Redesigning a Nanobody Surface Against a Thioredoxin-Like Fold

The target is a thioredoxin-like fold domain-containing protein from Aeropyrum, and the binder is a nanobody, a single antibody domain that usually makes most of its contacts through three loops, CDR1 to CDR3.

Target sequence: MVEATIYVGIDWRGRLAERVVREAAAILAREYGVPLEVSVVEIPSDSRESESRGLPVLMVDGIVVAEGRVPSIEEVVDGVFKMLEAARGVGPAGFPVFDDGVWDVVEEAIA
Starting binder sequence: EVQLVESGGGLVQAGGSLRLSCVASGIISKYDAMAWYRQPPGNERDWVATIAYKITLYADSVKGRFTVSRDNAKNTLYLQMNSLEPEDTATYYCWDDKNDIWGQGTLVTVSS

Predicted complex (target, then binder):
């Protein structure tokens, strides 16, 4: 099972990063049947700029996928498929690409 | 190079509403995190709201009154501000997390 570990501070970047990784896990399970174990490590950092620049950090099976910024859902999904291909010894060609849909809807306004 | 331009600020009475816009000059993915900050007179910039994909986050002081949204076809980020209070008076900035870029700001003044 692929594991994603997200290291977060106590700011909006950390909160967003956790939600992005969890949404990516839901997409992986729902759309591709791929389970992703999510671990969140909260670092008690209230320093603004220099601590935030080092966090959040996303690791997928121990490989850094993104650091110093909020990872995108695309980056989480790509990172997981790269680890799955590496475990099988097969090249990464042909991985799914997200379509542009109606994903721009304001979630709170439309619920 | 991406540039961000805010607009929609102005003078409004307490209890009123404004809609701010932030137009990007380059392509910004709907998956990239974008945020609104505000800087009250004589104070530091404070985070207000953030959007990435379908995920939105709000500072406690604006929850239920402000709504962040984006229109990717127009490369535009919005902030709908309702039930404005004098404490919302500030210069509002949009910010692109991926590129670490700020807009020039737009002034909102809420009179009591």
């Amino acid at each position: 099972m692929v594991e994603a570990t997200i290291y977060v501070g106590i700011d909006w970047r950390g909160r967003l990063a956790e939600r992005v990784v969890r949404e990516a896990a839901a997409i992986l399970a729902r759309e591709y049947g791929v389970p992703l174990e999510v671990s969140v490590v909260e670092i008690p950092s209230d320093s603004r700029e220099s601590e935030s620049r080092g966090l959040p950090v996303l690791m997928v099976d121990g490989i850094v996928v993104a650091e110093g910024r909020v990872p995108s859902i695309e980056e989480v999904v790509d990172g997981v498929f790269k680890m799955l291909e590496a475990a099988r010894g097969v090249g990464p060609a042909g991985f799914p690409v997200f379509d542009d849909g109606v994903w721009d809807v304001v979630e709170e306004a439309i619920a | 190079e991406v540039q961000l331009v805010e607009s929609g600020g102005g003078l409004v009475q307490a209890g009123g509403s404004l809609r701010l816009s932030c137009v990007a000059s380059g392509i910004i993915s709907k998956y990239d995190a974008m945020a609104w900050y505000r800087q009250p007179p004589g104070n530091e910039r404070d985070w207000v709201a953030t959007i990435a994909y379908k995920i939105t986050l709000y500072a406690d002081s604006v929850k239920g009154r402000f709504t962040v949204s984006r229109d990717n076809a127009k490369n535009t980020l919005y902030l709908q501000m309702n039930s404005l209070e004098p404490e919302d008076t500030a210069t509002y900035y949009c910010w692109d997390d991926k590129n670490d870029i700020w807009g020039q700001g737009t002034l909102v003044t809420v009179s009591s």

Everything reported here, structures and outcomes alike, is a model's prediction and not a laboratory measurement. Residues are numbered sequentially along each chain, not by an antibody scheme.

The replacement D100G falls in CDR3 of the binder. In the starting design, which serves as the template, Asp100 has no lasting contact with the target. The variant is computed to be far more favorable, and D100G is carried forward. Gly100 makes no lasting contact either, and elsewhere the binder's Trp47 loses its packing against target Arg15. The contacts therefore do not explain the gain.

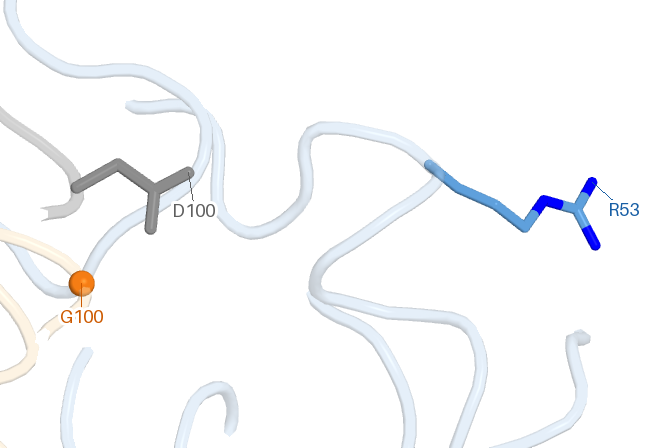
D100G in close-up, with the old side chain in gray, the new one in orange and target residue Arg53 in blue. These views use one predicted model apiece and draw its polar contacts as dashes; the text goes by what most predictions agree on, which may be fewer bonds.

Three positions earlier in CDR3, D97P replaces an acidic residue that is busy in the template. Asp97 forms a salt bridge with target Arg13, hydrogen-bonds to the backbone of Val70, and lies against Trp12 and Arg69. With proline, the design ranks far lower, so the template stays as it is. The model no longer finds a placement it trusts. A likely reason is that proline has no negative charge to pair with Arg13.

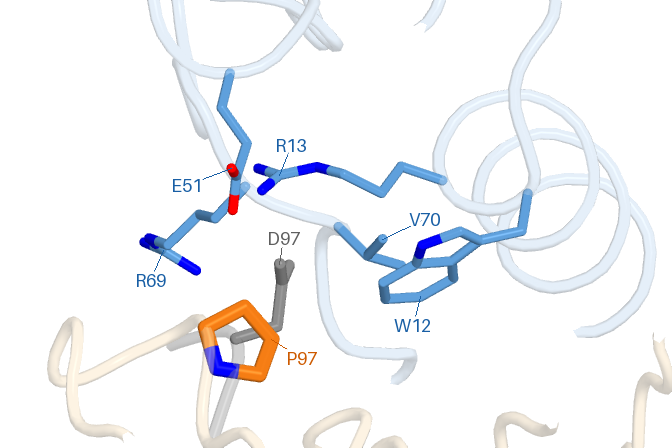
D97P laid onto the earlier design's pose, with target residues Trp12, Arg13, Glu51, Arg69 and Val70.

In CDR2, Tyr53 rests its aromatic ring against Glu23 and Ile73 of the target. The replacement Y53G removes that side chain entirely. Predicted binding is reduced, and tyrosine is kept. Gly53 has no lasting contact, and neighboring binder residues lose some of theirs: Ala33 with Val70, Thr50 with Leu16, and Ile55 with Val20. The loss of a large side chain that covered Ile73 probably contributes.

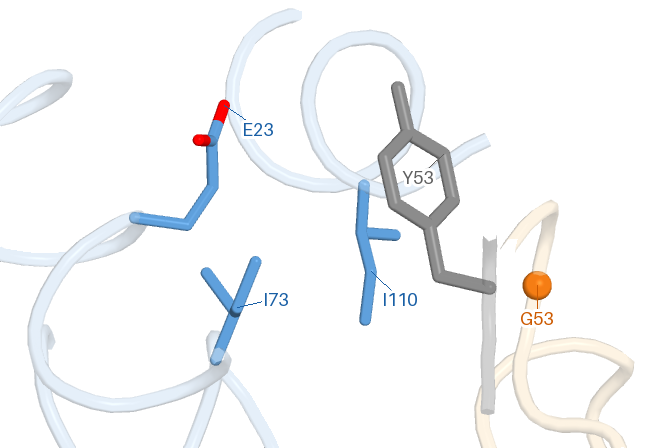
Y53G beside target residues Glu23, Ile73 and Ile110.

Ile55, also in CDR2, packs on target residues Leu16, Arg19 and Val20. I55V trims it by one carbon while keeping it nonpolar. Small as the change is, it is predicted to weaken binding greatly, and isoleucine remains in the template. Val55 still meets Leu16 and Arg19 but no longer Val20. Around it, Thr50 loses Leu16, Tyr53 exchanges Ile73 for Ile110, and Ala33 gains Trp12. The shorter side chain may simply fill this nonpolar patch less well, though so large a drop is more than one lost contact readily explains.

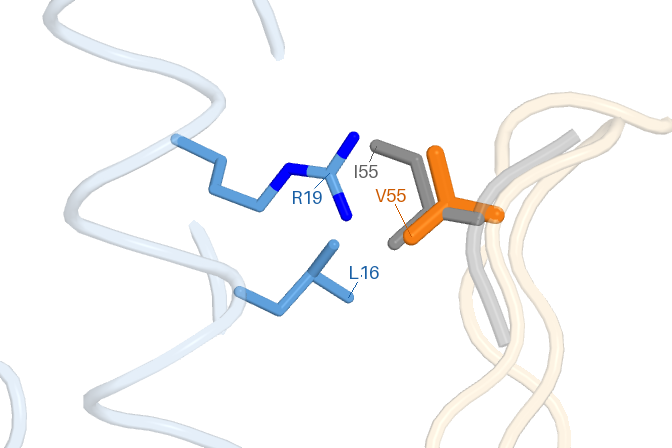
I55V with the old binder laid onto the new pose, beside target residues Leu16 and Arg19.

Ala35 sits at the end of CDR1, where its small side chain packs against target Trp12. A35V puts a bulkier nonpolar group there. The variant ranks lower than the template, and alanine stays. Val35 still touches Trp12, but the binder shifts on the target. Tyr37 loses Trp12, Ala33 trades Val70 for Trp12, and Thr50 loses Leu16, while Trp47 packs on Arg15 and the backbone of Tyr58 hydrogen-bonds to it. The added bulk plausibly forces this shift.

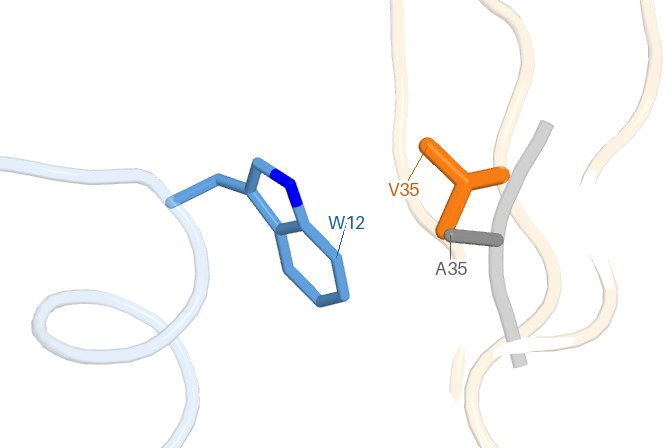
A35V beside target residue Trp12.

Y53N returns to the CDR2 tyrosine that lies against Glu23 and Ile73, this time installing a small polar side chain. Predicted affinity is lower, and Tyr53 is retained. Asn53 finds no lasting partner on the target. Ala33 moves from Val70 to Trp12, Thr50 loses Leu16, and Ile55 loses Val20. Asparagine is both smaller than tyrosine and without an aromatic ring, so it probably cannot cover the same nonpolar surface.

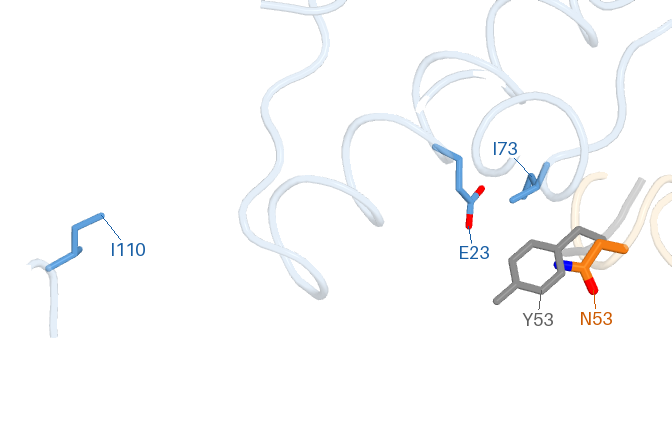
Y53N beside target residues Glu23, Ile73 and Ile110.

Lys98 in CDR3 makes only marginal contact with Arg69 of the target. K98N exchanges its long, positively charged side chain for a shorter, neutral one. This is computed to be unfavorable, and lysine stays in the template. Asn98 grazes Arg69 just as lightly as lysine did, and no other contact changes, so the interface gives no clear reason for the decline.

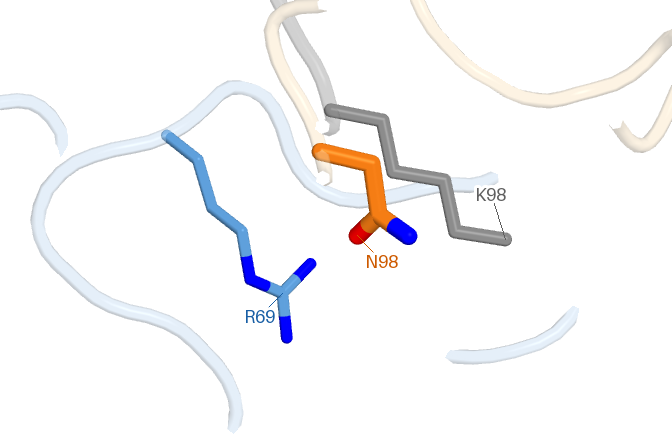
K98N beside target residue Arg69.

Tyr31 lies in CDR1 and packs on target Glu74. Y31K swaps its aromatic ring for a flexible, positively charged chain. Predicted binding is improved, and the replacement joins D100G in the template. Lys31 itself makes only slight contact with Ser72 and Glu74. Elsewhere, the side chain of Tyr53 gains a hydrogen bond to the backbone of Ile73, Trp47 packs on Arg15, and Ala33 trades Val70 for Trp12, while Ala35 and Tyr37 lose their packing on Trp12. A positive charge near acidic Glu74 may help, though the contacts shift too widely to be sure.

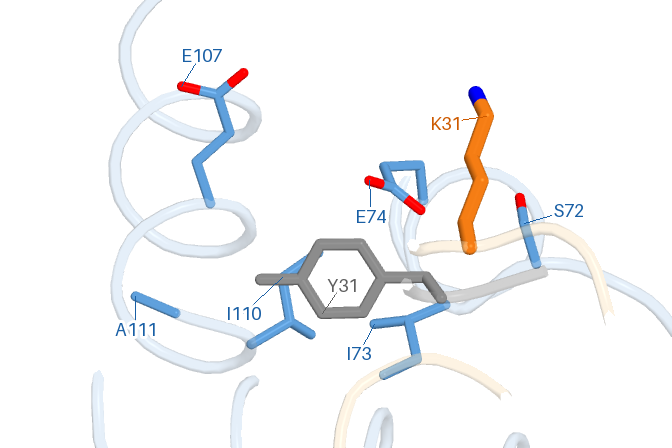
Y31K beside target residues Ser72, Ile73, Glu74, Glu107, Ile110 and Ala111.

D97Y revisits the CDR3 aspartate, which in the current template packs on Trp12 and Arg13 and forms a salt bridge with Arg13. The replacement is a large aromatic residue. It is predicted to weaken binding severely, and aspartate stays. As with proline at this position, no dependable placement emerges. Tyrosine, too, lacks the negative charge that pairs with Arg13, which is the simplest explanation that fits both variants.

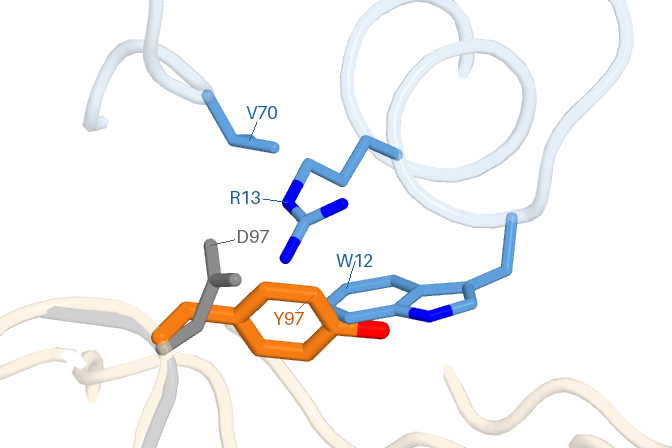
D97Y laid onto the earlier design's pose, with target residues Trp12, Arg13 and Val70.

Thr50 opens CDR2 and packs on target Trp12. T50H puts a larger, ring-shaped polar side chain in its place. The variant ranks far lower, leaving the template unchanged. The model cannot settle on a credible arrangement of the two proteins. Histidine is considerably bulkier than threonine, and the space beside Trp12 may not accommodate it.

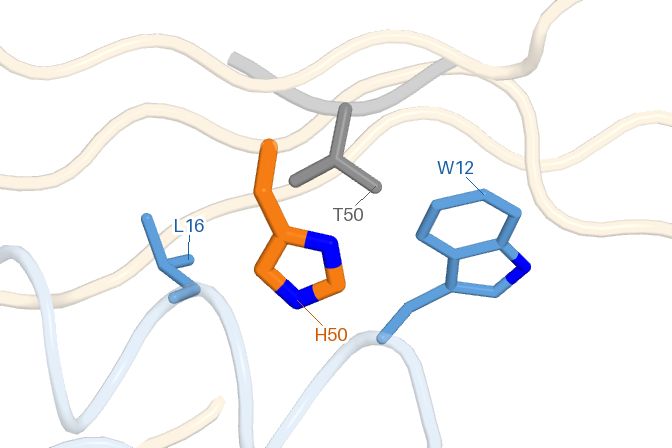
T50H beside target residues Trp12 and Leu16.

Toward the end of CDR2, Tyr58 only brushes against target Arg15. Y58R replaces the aromatic ring with a long, positively charged chain. Predicted affinity is much lower, and tyrosine is kept. Arg58 makes no lasting contact. Lys31 gains a salt bridge with Glu74, Ala33 packs on Val70 and Ala35 on Trp12, but Tyr53 loses its hydrogen bonds to Glu74 and to the backbone of Ile73. One possible factor is the like charge of Arg58 and nearby Arg15; the contacts alone do not account for so large a drop.

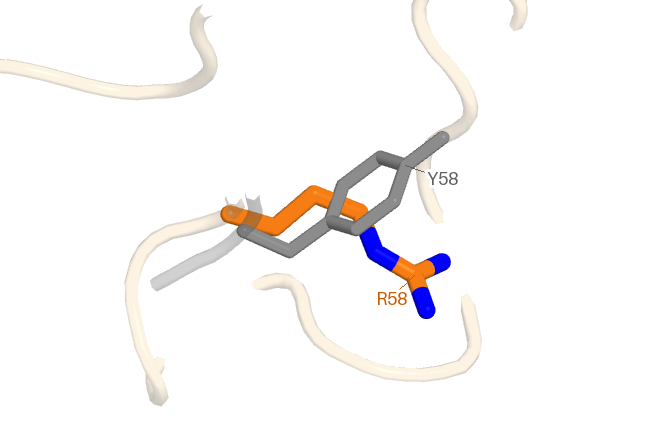
Y58R in close-up, with no target residue near enough to be drawn.

Lys54 in CDR2 lies against Ile110 and Ala111, and its side chain hydrogen-bonds to the backbone of Ala111. K54V makes this position shorter and nonpolar. The change is computed to be strongly unfavorable, so lysine stays. Val54 still packs on Ala111 but loses both Ile110 and the hydrogen bond, and Ile55 loses Val20. Valine's side chain cannot form hydrogen bonds, which likely accounts for part of the damage.

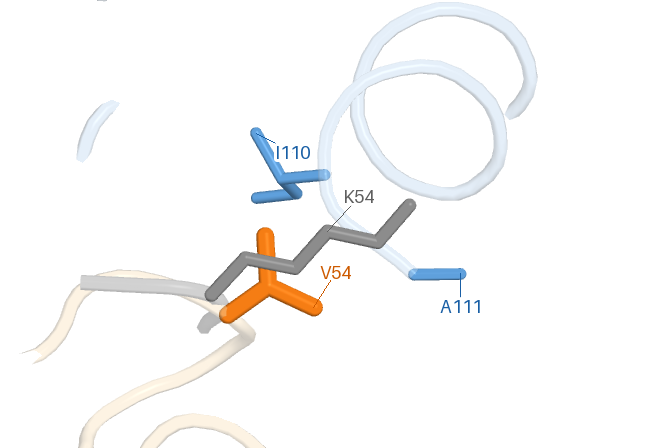
K54V beside target residues Ile110 and Ala111.

A35K comes back to the CDR1 alanine, which in the current template has only a faint contact with Trp12. The replacement is long and positively charged. Predicted binding is sharply reduced, and alanine remains. No trustworthy placement is found for the variant. Like valine before it, lysine is larger than alanine, so limited room is a reasonable inference for both; lysine's charge may add to the problem.

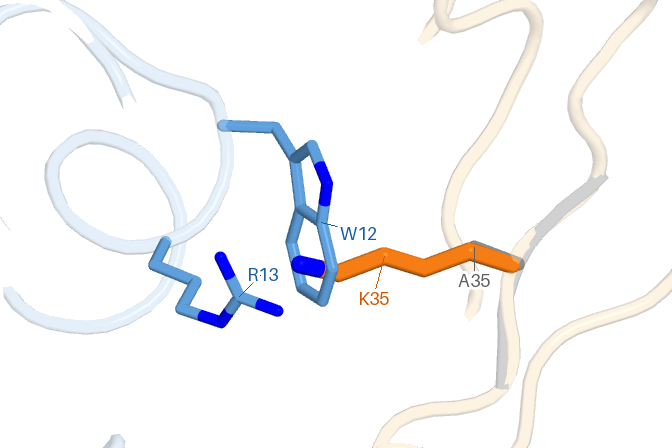
A35K laid onto the earlier design's pose, with target residues Trp12 and Arg13.

I55Y tests a large aromatic side chain where Ile55 packs on Leu16, Arg19 and Val20. The variant ranks far lower than the template, which keeps isoleucine. Tyr55 still packs on Leu16 and Arg19 but, like valine, misses Val20. Neighboring Tyr53 also loses its packing on Ile73 and its hydrogen bonds to Glu74 and the backbone of Ile73. The patch appears to suit isoleucine's size and shape better than either a smaller or a larger side chain.

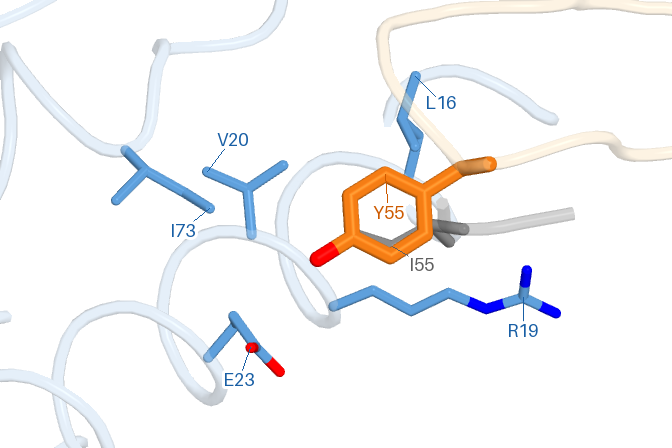
I55Y beside target residues Leu16, Arg19, Val20, Glu23 and Ile73.

Ala33 in CDR1 packs on Trp12 in the current template. A33P substitutes a somewhat larger, more rigid nonpolar residue. It is predicted to strengthen binding, and proline enters the template alongside D100G and Y31K. Pro33 packs on Trp12, Leu16 and Val70 together. Elsewhere, Glu44 forms a salt bridge with Arg48, and Tyr53 packs on Val20. The wider nonpolar contact is a plausible source of the gain.

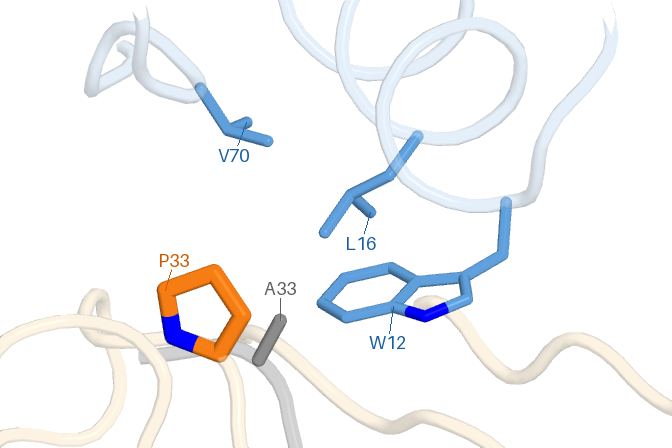
A33P beside target residues Trp12, Leu16 and Val70.

T50I places a bulkier, fully nonpolar side chain at the CDR2 threonine that packs on Trp12. Predicted affinity is lower, and threonine is kept. Ile50 still packs on Trp12, but Glu44 loses its salt bridge with Arg48 and Tyr53 its contact with Val20. Isoleucine, like histidine, is larger than threonine, so a shortage of space may again be responsible.

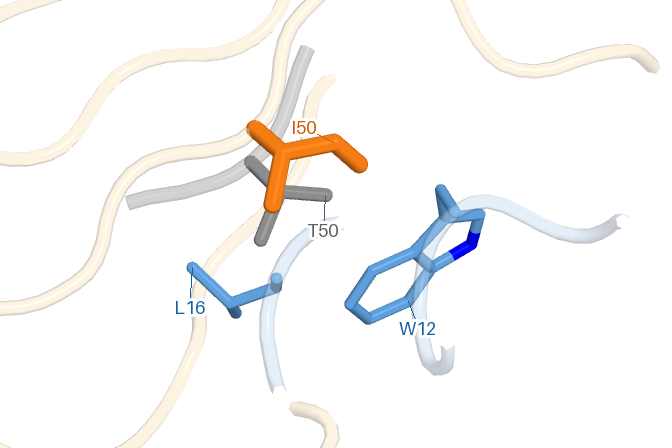
T50I beside target residues Trp12 and Leu16.

The best design overall is the template carrying D100G, Y31K and A33P, which is predicted to bind far better than the starting design.

Final binder sequence: EVQLVESGGGLVQAGGSLRLSCVASGIISKKDPMAWYRQPPGNERDWVATIAYKITLYADSVKGRFTVSRDNAKNTLYLQMNSLEPEDTATYYCWDDKNGIWGQGTLVTVSS

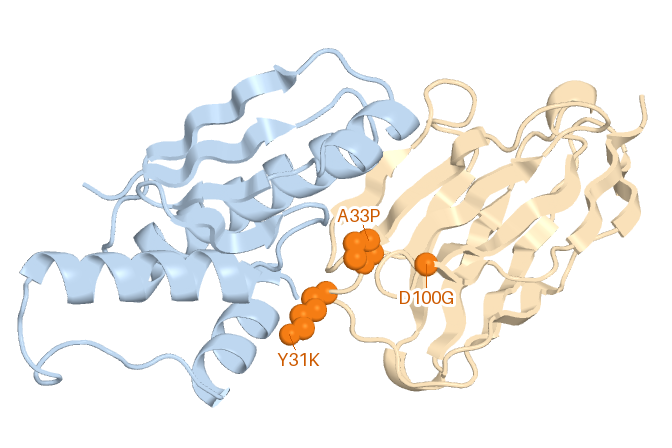
The whole final complex, with the target in pale blue, the binder in pale orange and the side chains that differ from the start as orange spheres.

This target presents a nonpolar strip, including Trp12, Leu16, Val20, Val70, Ile73 and Ile110, bordered by basic and acidic residues. For the strip, the predictions favor isoleucine at binder position 55, a tyrosine at 53 and a compact nonpolar residue at 33, where proline ranks above alanine. Near Trp12 they favor small side chains: alanine at 35 and threonine at 50, since every larger residue tried at either position ranks lower.

The charged border calls for matching partners. Asp97 faces Arg13, and both uncharged replacements rank far lower. Lys54 reaches the backbone of Ala111, a role valine cannot fill. Lysine is favored over tyrosine at 31, near Glu74, although its own contacts are slight. In the final model Glu44 also pairs with Arg48 and Lys30 with Glu107, but neither position was varied.

The predictions advise against bulk beside Trp12, against losing the charge at 97, and against trimming the side chains at 53 and 54. They also favor keeping Tyr58 and Lys98 over the single alternative tried at each, and glycine over aspartate at 100, though the contacts leave these three preferences largely unexplained.